# Fitting a nanobody to a stress responsive A/B barrel

A phenylalanine on a helical stretch of the target offered a greasy ring between an arginine and an asparagine. The target was a stress responsive A/B barrel domain protein from Eubacteriales, and the binder was a nanobody whose mutations were chosen by a script. Every structure and binding outcome here came from computation, with nothing measured.

Target sequence: MVKHIVCYKFKDNSRENLDRATAALLSMRFNVPQVLSVEAGADFVGSARSYDLALAVTLKSREDLEEYQKNEFHCKEVKPVMHELTEKSVSVDFEFDQA

Starting nanobody: QVQLQESGGGLVQAGGSLRLSCAASGSTEFIVGRGWYRQAPGKEREQVAGIFNKKFRKYADSVKGRFTISRDNDTVYLQMNSLKPEDTAVYYCAAYRFLPGYPYKLEEYWGQGTQVTVSS

Folding the sequences together gives this model.
């Protein structure tokens, strides 16, 4: 199993922008076949090191992560929204055992 | 709570056409996408077509160029042309509802299905 985690820092972290981004991210569950699960949520702590929104995607393999990155919905409906709304992001991709 | 009702299934000869309809009722606010799925006996349910964010449409490779998804308010349609016996299945519509909040809720609703049978 592979976990793909992204934390986003928004240009403007208004409720409207966070909701719009979250809707785009969560809709990948139904539009990207390689996505086994997707979670997204706005930060509620707001500390000096906090980002604004996190994404966690579960995929079956590293190969499926590559297909996820190329997916038409991801490229056309998700990346443009995130690029418009965010100023930077950080990510971690790791393998884990499904117990 | 969302209720979905499919209609338009039936028996048709190969090469023919059918138009499926799916009306949504109830709490239809925050529906972000609609889809059509099918399940043939002994097979897993597969997505046939979907429409998201008003304009993004997707199709299974097996139906591209033959099937068209469209939406008019709370009703979605699946126009199925050049039907083949392998298109025989129960067709289900789905709706995906996104409830903003903390935590966000993504809900999935299904119709009861409508039978499509394509004879040789």
């Amino acid at each position: 199993m592979v976990k793909h985690i992204v934390c986003y820092k928004f240009k403007d972290n208004s409720r409207e922008n966070l909701d719009r981004a979250t809707a785009a991210l969560l809709s990948m569950r139904f539009n990207v076949p390689q996505v086994l699960s997707v979670e997204a949520g706005a930060d509620f702590v707001g500390s000096a090191r906090s980002y604004d929104l996190a994404l966690a995607v579960t995929l079956k393999s590293r190969e499926d992560l590559e297909e996820y990155q190329k997916n038409e919905f991801h490229c056309k409906e998700v990346k443009p929204v995130m690029h418009e709304l965010t100023e930077k992001s950080v990510s971690v991709d790791f393998e884990f055992d499904q117990a | 709570q969302v209720q979905l009702q499919e209609s338009g299934g039936g028996l048709v000869q190969a090469g023919g056409s059918l138009r499926l309809s799916c009306a949504a009722s109830g709490s239809t606010e925050f529906i972000v996408g609609r889809g059509w799925y099918r399940q043939a006996p002994g097979k897993e349910r597969e997505q046939v077509a979907g429409i998201f964010n008003k304009k993004f449409r997707k199709y299974a490779d097996s139906v591209k160029g033959r099937f068209t998804i469209s939406r008019d308010n709370d009703t979605v349609y699946l126009q199925m042309n050049s039907l083949k016996p392998e298109d025989t299945a129960v067709y289900y519509c789905a709706a995906y509802r996104f409830l903003p909040g903390y935590p966000y809720k993504l809900e999935e609703y299904w119709g009861q299905g409508t039978q499509v049978t394509v004879s040789s």

Numbering ran sequentially along each chain, with no antibody scheme. In the starting model, the binder's CDR2 loop lay near target F30, N31, F73 and E77, while CDR3 spanned target D19 to F30. Mutations always refer to the binder.

## 1. Y104L

Binder Y104 in CDR3 hydrogen-bonded to target D19 and lay against D19, T22 and G41. Leucine was predicted to be damaging, and the starting design was retained. The mutant could not be placed reliably, perhaps because it lacked both the ring and the hydroxyl.

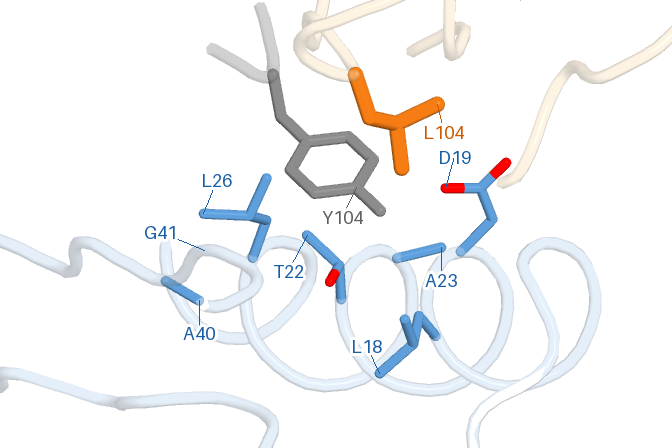
Y104L near target D19, T22 and G41, with the old side chain gray, the new one orange and target residues blue. The close-ups each come from a single predicted structure, whose polar contacts are dashed; a bond that most other predictions lack is treated as absent in the text.

## 2. N53M and P103Y

Binder N53 in CDR2 hydrogen-bonded to target E77, while CDR3's P103 had no steady partner. The predicted effect was positive, making this the best design so far.

M53 settled against target A24, F73 and E77, and Y103 touched and hydrogen-bonded to target E39. The broader coverage may have outweighed the hydrogen bonds lost from binder K58 to target N31 and from binder Y104 to target D19. Neither mutation could be credited alone.

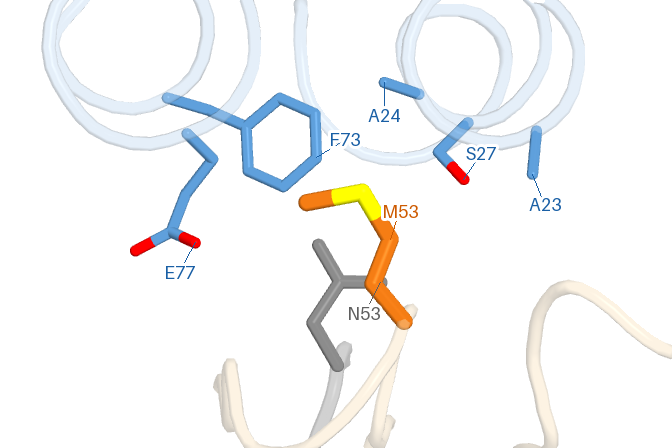
N53M beside target A24, F73 and E77.

## 3. K58N, Y102D and E108D

Binder K58 in CDR2 now hydrogen-bonded to the backbone of target F30. In CDR3, E108 touched the same phenylalanine, and Y102 covered target A42, D43 and F44, pairing backbones with A42. Together the mutations were predicted to be advantageous and were carried forward.

N58 kept the backbone bond and added one to target N31, while D108 formed a salt bridge with target R29. D102 retained only its backbone pairing. The new polar contacts plausibly made up for the lost packing.

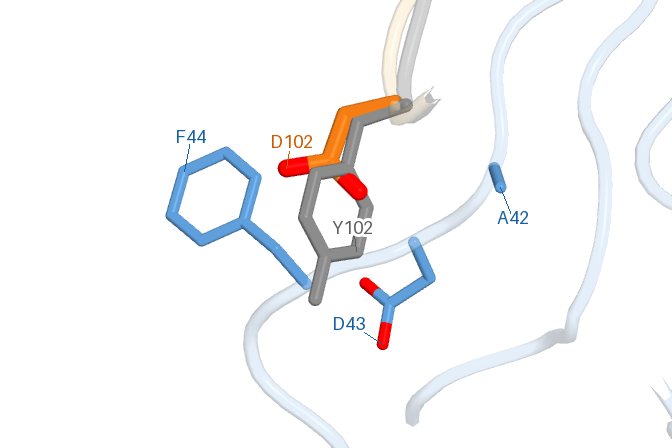
Y102D beside target A42, D43 and F44.

## 4. F52H, M53F and F56Y

Within CDR2, F52 touched target F30 and N31, M53 met target A24, F73 and E77, and F56 met target N31, F73 and E77. The predicted effect was strongly negative, and the mutant was discarded. No dependable arrangement emerged. Added polarity or bulk may have disturbed this largely hydrophobic cluster.

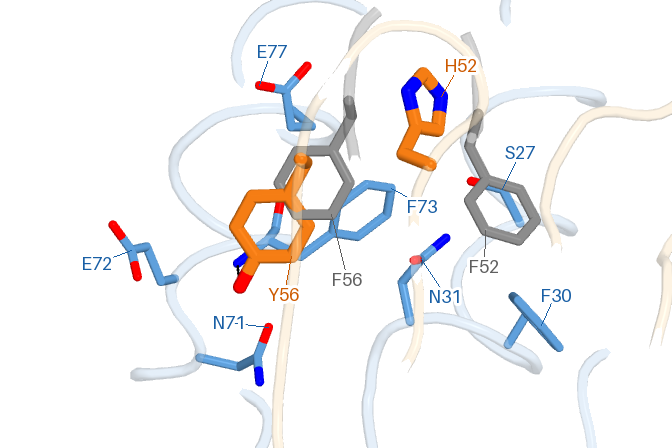
F56Y and F52H near target F30, N31, F73 and E77.

## 5. Y104L

In the best design so far, binder Y104 hydrogen-bonded to target R15 and D19, rested on T22, A40 and L53, and paired backbones with A40. In this setting too, leucine was predicted to be damaging and was dropped. Only the backbone bond survived, suggesting that tyrosine's combination of packing and hydrogen bonding mattered.

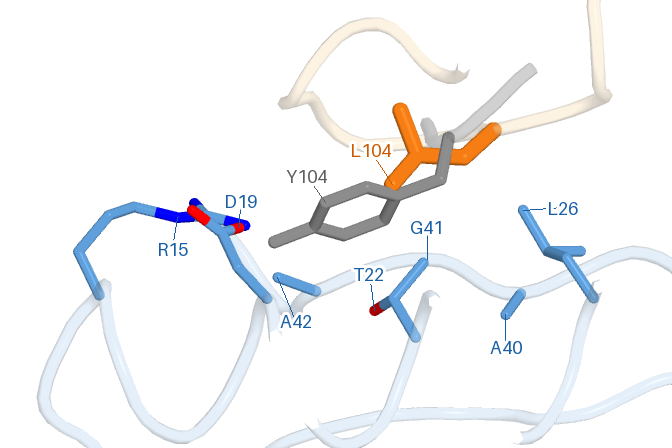
Y104L among target R15, D19, T22 and A40.

## 6. V32P, N58I and P100K

Binder V32 in CDR1 touched target A23, binder N58 bonded to target F30 and N31, and CDR3's P100 had no consistent contact. This combination was predicted to be severely damaging and went no further. Its placement was uncertain. Moving prolines may have reshaped two loops, and isoleucine offered no side-chain hydrogen bonds.

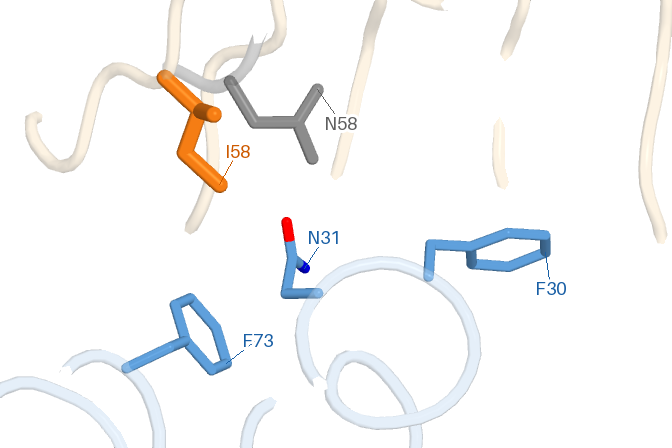
N58I near target F30, N31 and F73.

## 7. F98L

Binder F98 in CDR3 rested against target D19 and A23. The predicted effect of leucine was strongly positive, and the mutant became the best design so far.

L98 touched the same two residues. Elsewhere, binder M53 traded target E77 for A23, binder F56 reached target E72, and binder Y104 gained packing against target D19. A smaller side chain may have let the surrounding interface seat better against the helix.

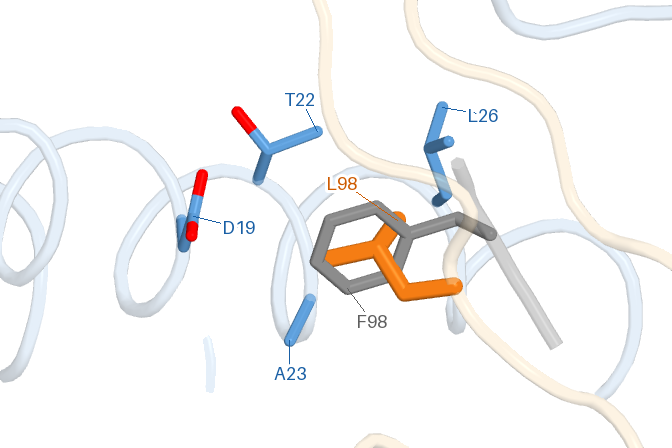
F98L facing target D19, T22, A23 and L26.

## 8. D108E

Binder D108 formed a salt bridge with target R29. Glutamate was predicted to be tolerated, with no clear gain, so aspartate stayed. The bridge persisted, suggesting that either length of acidic side chain could reach the flexible arginine.

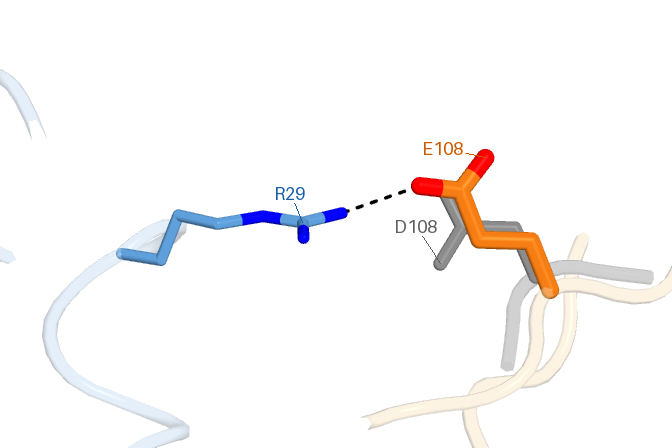
D108E beside target R29.

## 9. V32P

Binder V32 sat against target A23. Proline had a strongly negative predicted effect and was rejected. P32 still touched that alanine, so the contacts did not explain the result. Proline's restricted backbone and missing amide hydrogen may have strained CDR1.

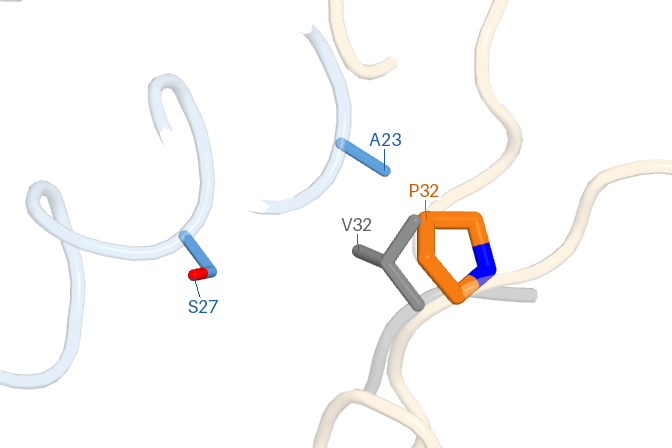
V32P near target A23 and S27.

## 10. L106I

Binder L106 in CDR3 lay against target L26 and F30. The predicted effect was neutral, and leucine remained. I106 kept both contacts, as might be expected of an equally sized hydrophobic side chain.

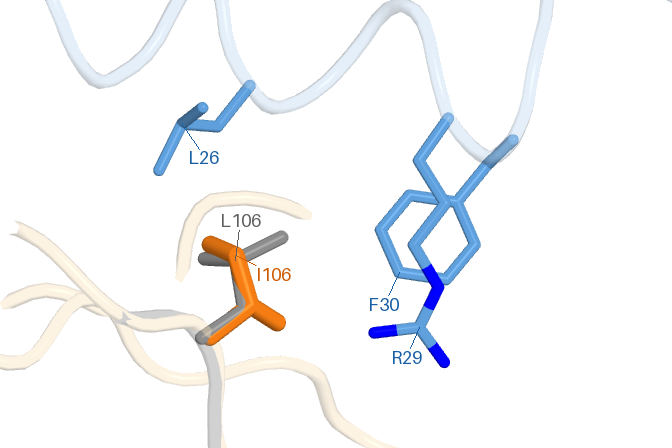
L106I beside target L26, R29 and F30.

## 11. F30W, Y103I and D108S

The binder's own F30, in CDR1, grazed target D19, while binder Y103 and D108 engaged target E39 and R29, respectively. The mutant was predicted to be damaging and was set aside.

W30 made firmer contact with target D19, but I103 lost its partner and S108 scarcely reached target R29. Losing a hydrogen bond and a salt bridge probably outweighed the added packing.

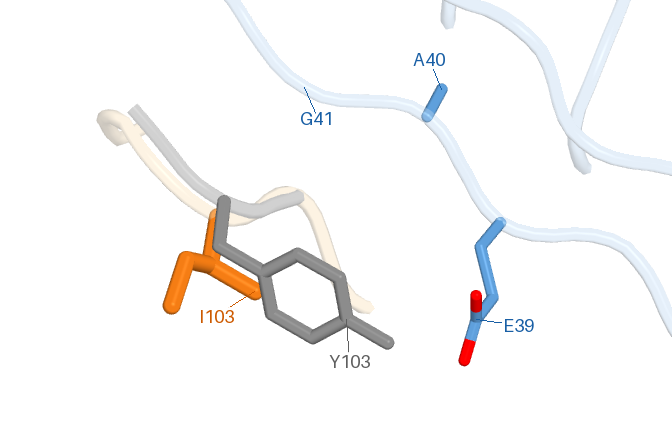
Y103I near target E39, A40 and G41.

## 12. V32I and Y96V

Binder V32 contacted target A23, and CDR3's Y96 leaned on target F30. The pair was predicted to be tolerated but was not adopted. Both replacements kept their partners, hinting that position 96 did not strictly need an aromatic ring.

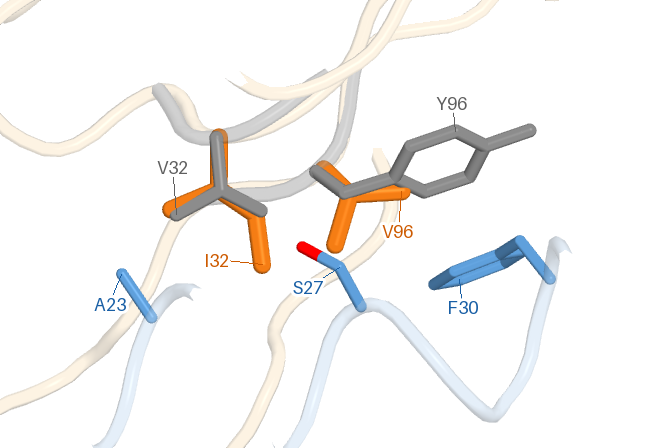
V32I and Y96V near target A23, S27 and F30.

## 13. V32I

Here only binder V32, against target A23, changed. The prediction barely moved, and valine stayed. I32 preserved the contact, so there appeared to be room for an extra carbon but little reward for it.

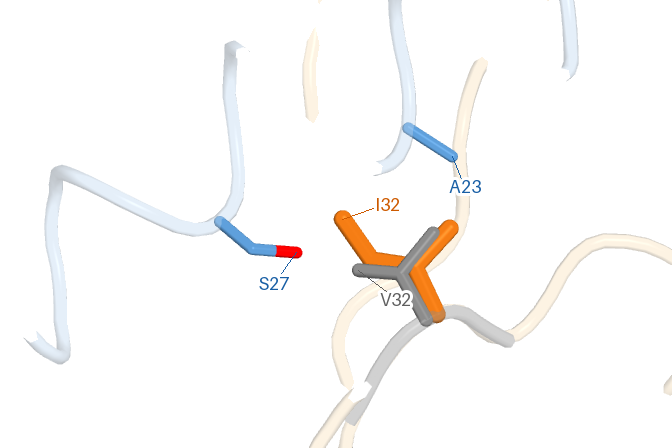
V32I beside target A23 and S27.

## 14. D102N

Binder D102 paired its backbone with that of target A42. Asparagine was predicted to be tolerated, leaving the best design so far unchanged. The backbone bond remained, which suggested that the negative charge contributed little.

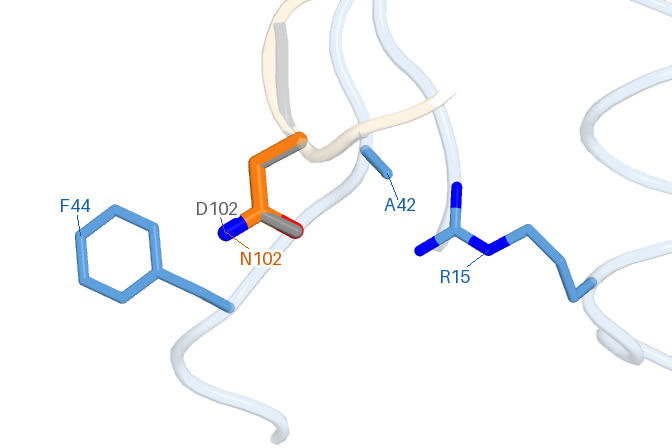
D102N near target R15, A42 and F44.

## 15. F52A, F56H and N58I

Binder F52 and N58 both engaged target F30 and N31, while binder F56 spanned target N31, E72, F73 and E77. With a negative predicted effect, the mutant was dropped.

A52 touched target F73 instead, H56 kept only target F73 and E77, and I58 merely brushed target N31. The likely cost was CDR2's loosened hold around target F30 and N31, though no single mutation could be blamed.

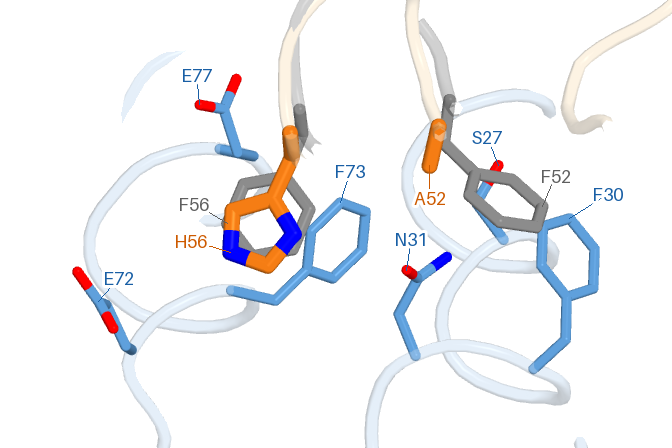
F56H and F52A among target F30, N31, F73 and E77.

## 16. F52I, Y96F and D102S

Binder F52 and Y96 both touched target F30, the former also meeting target N31, and binder D102 paired with target A42. These mutations were predicted to be highly damaging and were not kept.

No trustworthy pose resulted. Because positions 96 and 102 had accepted other substitutions, F52I was the likeliest suspect, although it was not tested alone.

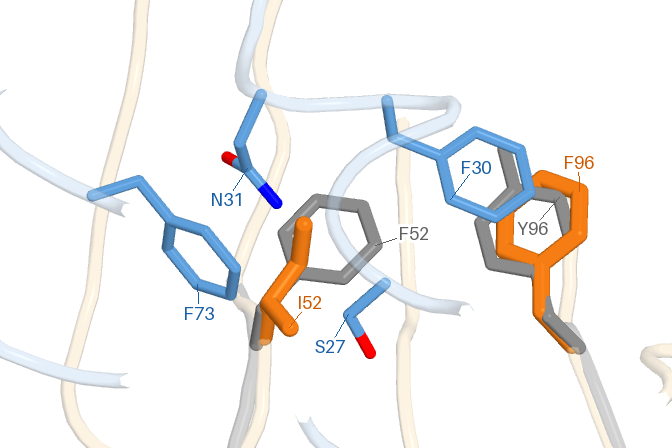
F52I and Y96F, laid onto the earlier design's pose, near target F30, N31 and F73.

## 17. D102E and L106F

Binder D102 bonded to the backbone of target A42, and binder L106 contacted target L26 and F30. The predicted effect was negative, so neither mutation was retained.

Both replacements kept their contacts, with E102 adding target F44 and F106 adding target S27. The contacts therefore did not explain the loss, though the larger ring may have crowded the helix.

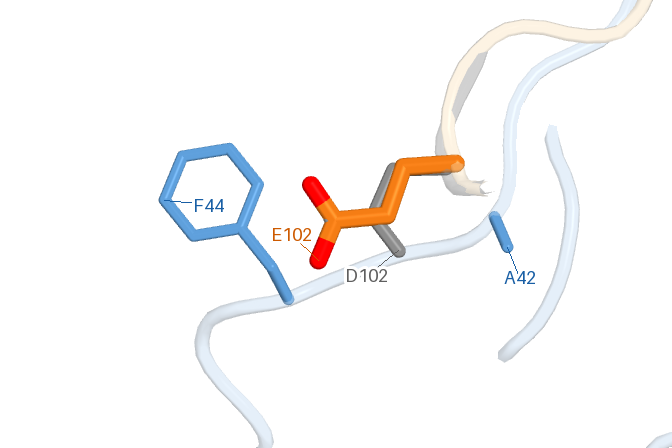
D102E beside target A42 and F44.

## 18. Y96S and L98F

Binder Y96 rested on target F30, and binder L98 on target D19 and A23. The pair was predicted to be very damaging and was discarded.

Those contacts persisted, but binder M53 lost target A23 and binder F56 lost target E72, reversing gains from mutant 7. Restoring phenylalanine probably accounted for much of the decline, and the small, polar serine may have added to it.

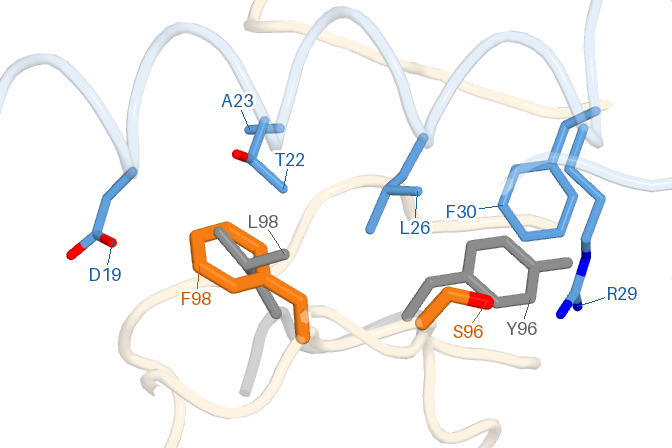
L98F and Y96S near target D19, A23 and F30.

## 19. F52W and D108Q

Binder F52 lay against target F30 and N31, and binder D108 paired with target R29. The predicted effect was negative, and the best design so far stood.

W52 kept its partners and reached target S27, while Q108 had no stable contact. The missing salt bridge, the bulkier ring or both could have been responsible.

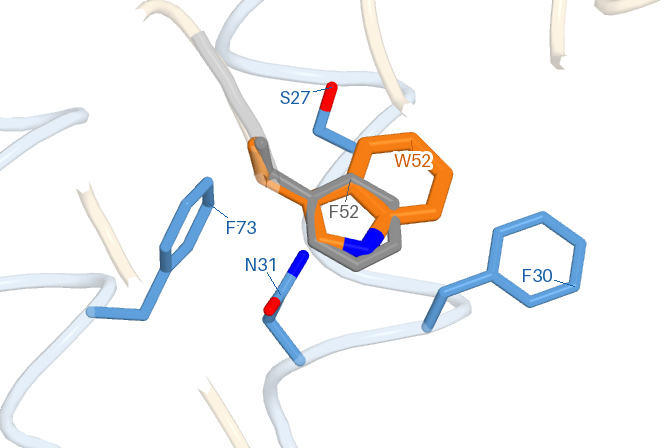
F52W among target S27, F30, N31 and F73.

## What the predictions favored

The overall best was mutant 7, carrying N53M, K58N, F98L, Y102D, P103Y and E108D. It was predicted to be far better than the starting nanobody.

Final sequence: QVQLQESGGGLVQAGGSLRLSCAASGSTEFIVGRGWYRQAPGKEREQVAGIFMKKFRNYADSVKGRFTISRDNDTVYLQMNSLKPEDTAVYYCAAYRLLPGDYYKLEDYWGQGTQVTVSS

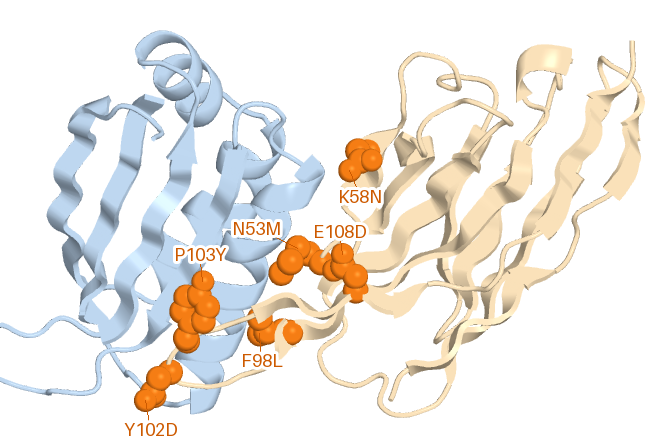
The final complex, with the target pale blue, the binder pale orange and side chains that differ from the start as orange spheres.

Around target F30, N31 and F73, the predictions favored a hydrophobic CDR2 face of F52, M53 and F56, edged by a hydrogen-bonding N58, although these positions changed only in combinations. Along target D19 to F30, they favored medium aliphatic side chains on the binder: valine or isoleucine at 32, leucine or isoleucine at 106 and, most clearly, leucine at 98. Position 96 accepted tyrosine or valine.

Toward the target's strand, the favored binder had tyrosine at 104 for target D19 and T22, tyrosine at 103 for target E39, and backbone pairing with target A40 and A42. Aspartate or asparagine served at binder position 102, and either acid at 108 suited target R29.

The predictions argued against proline at binder position 32, phenylalanine at 98 and leucine at 104. With less certainty, they also discouraged replacing F52, enlarging L106 or neutralizing position 108.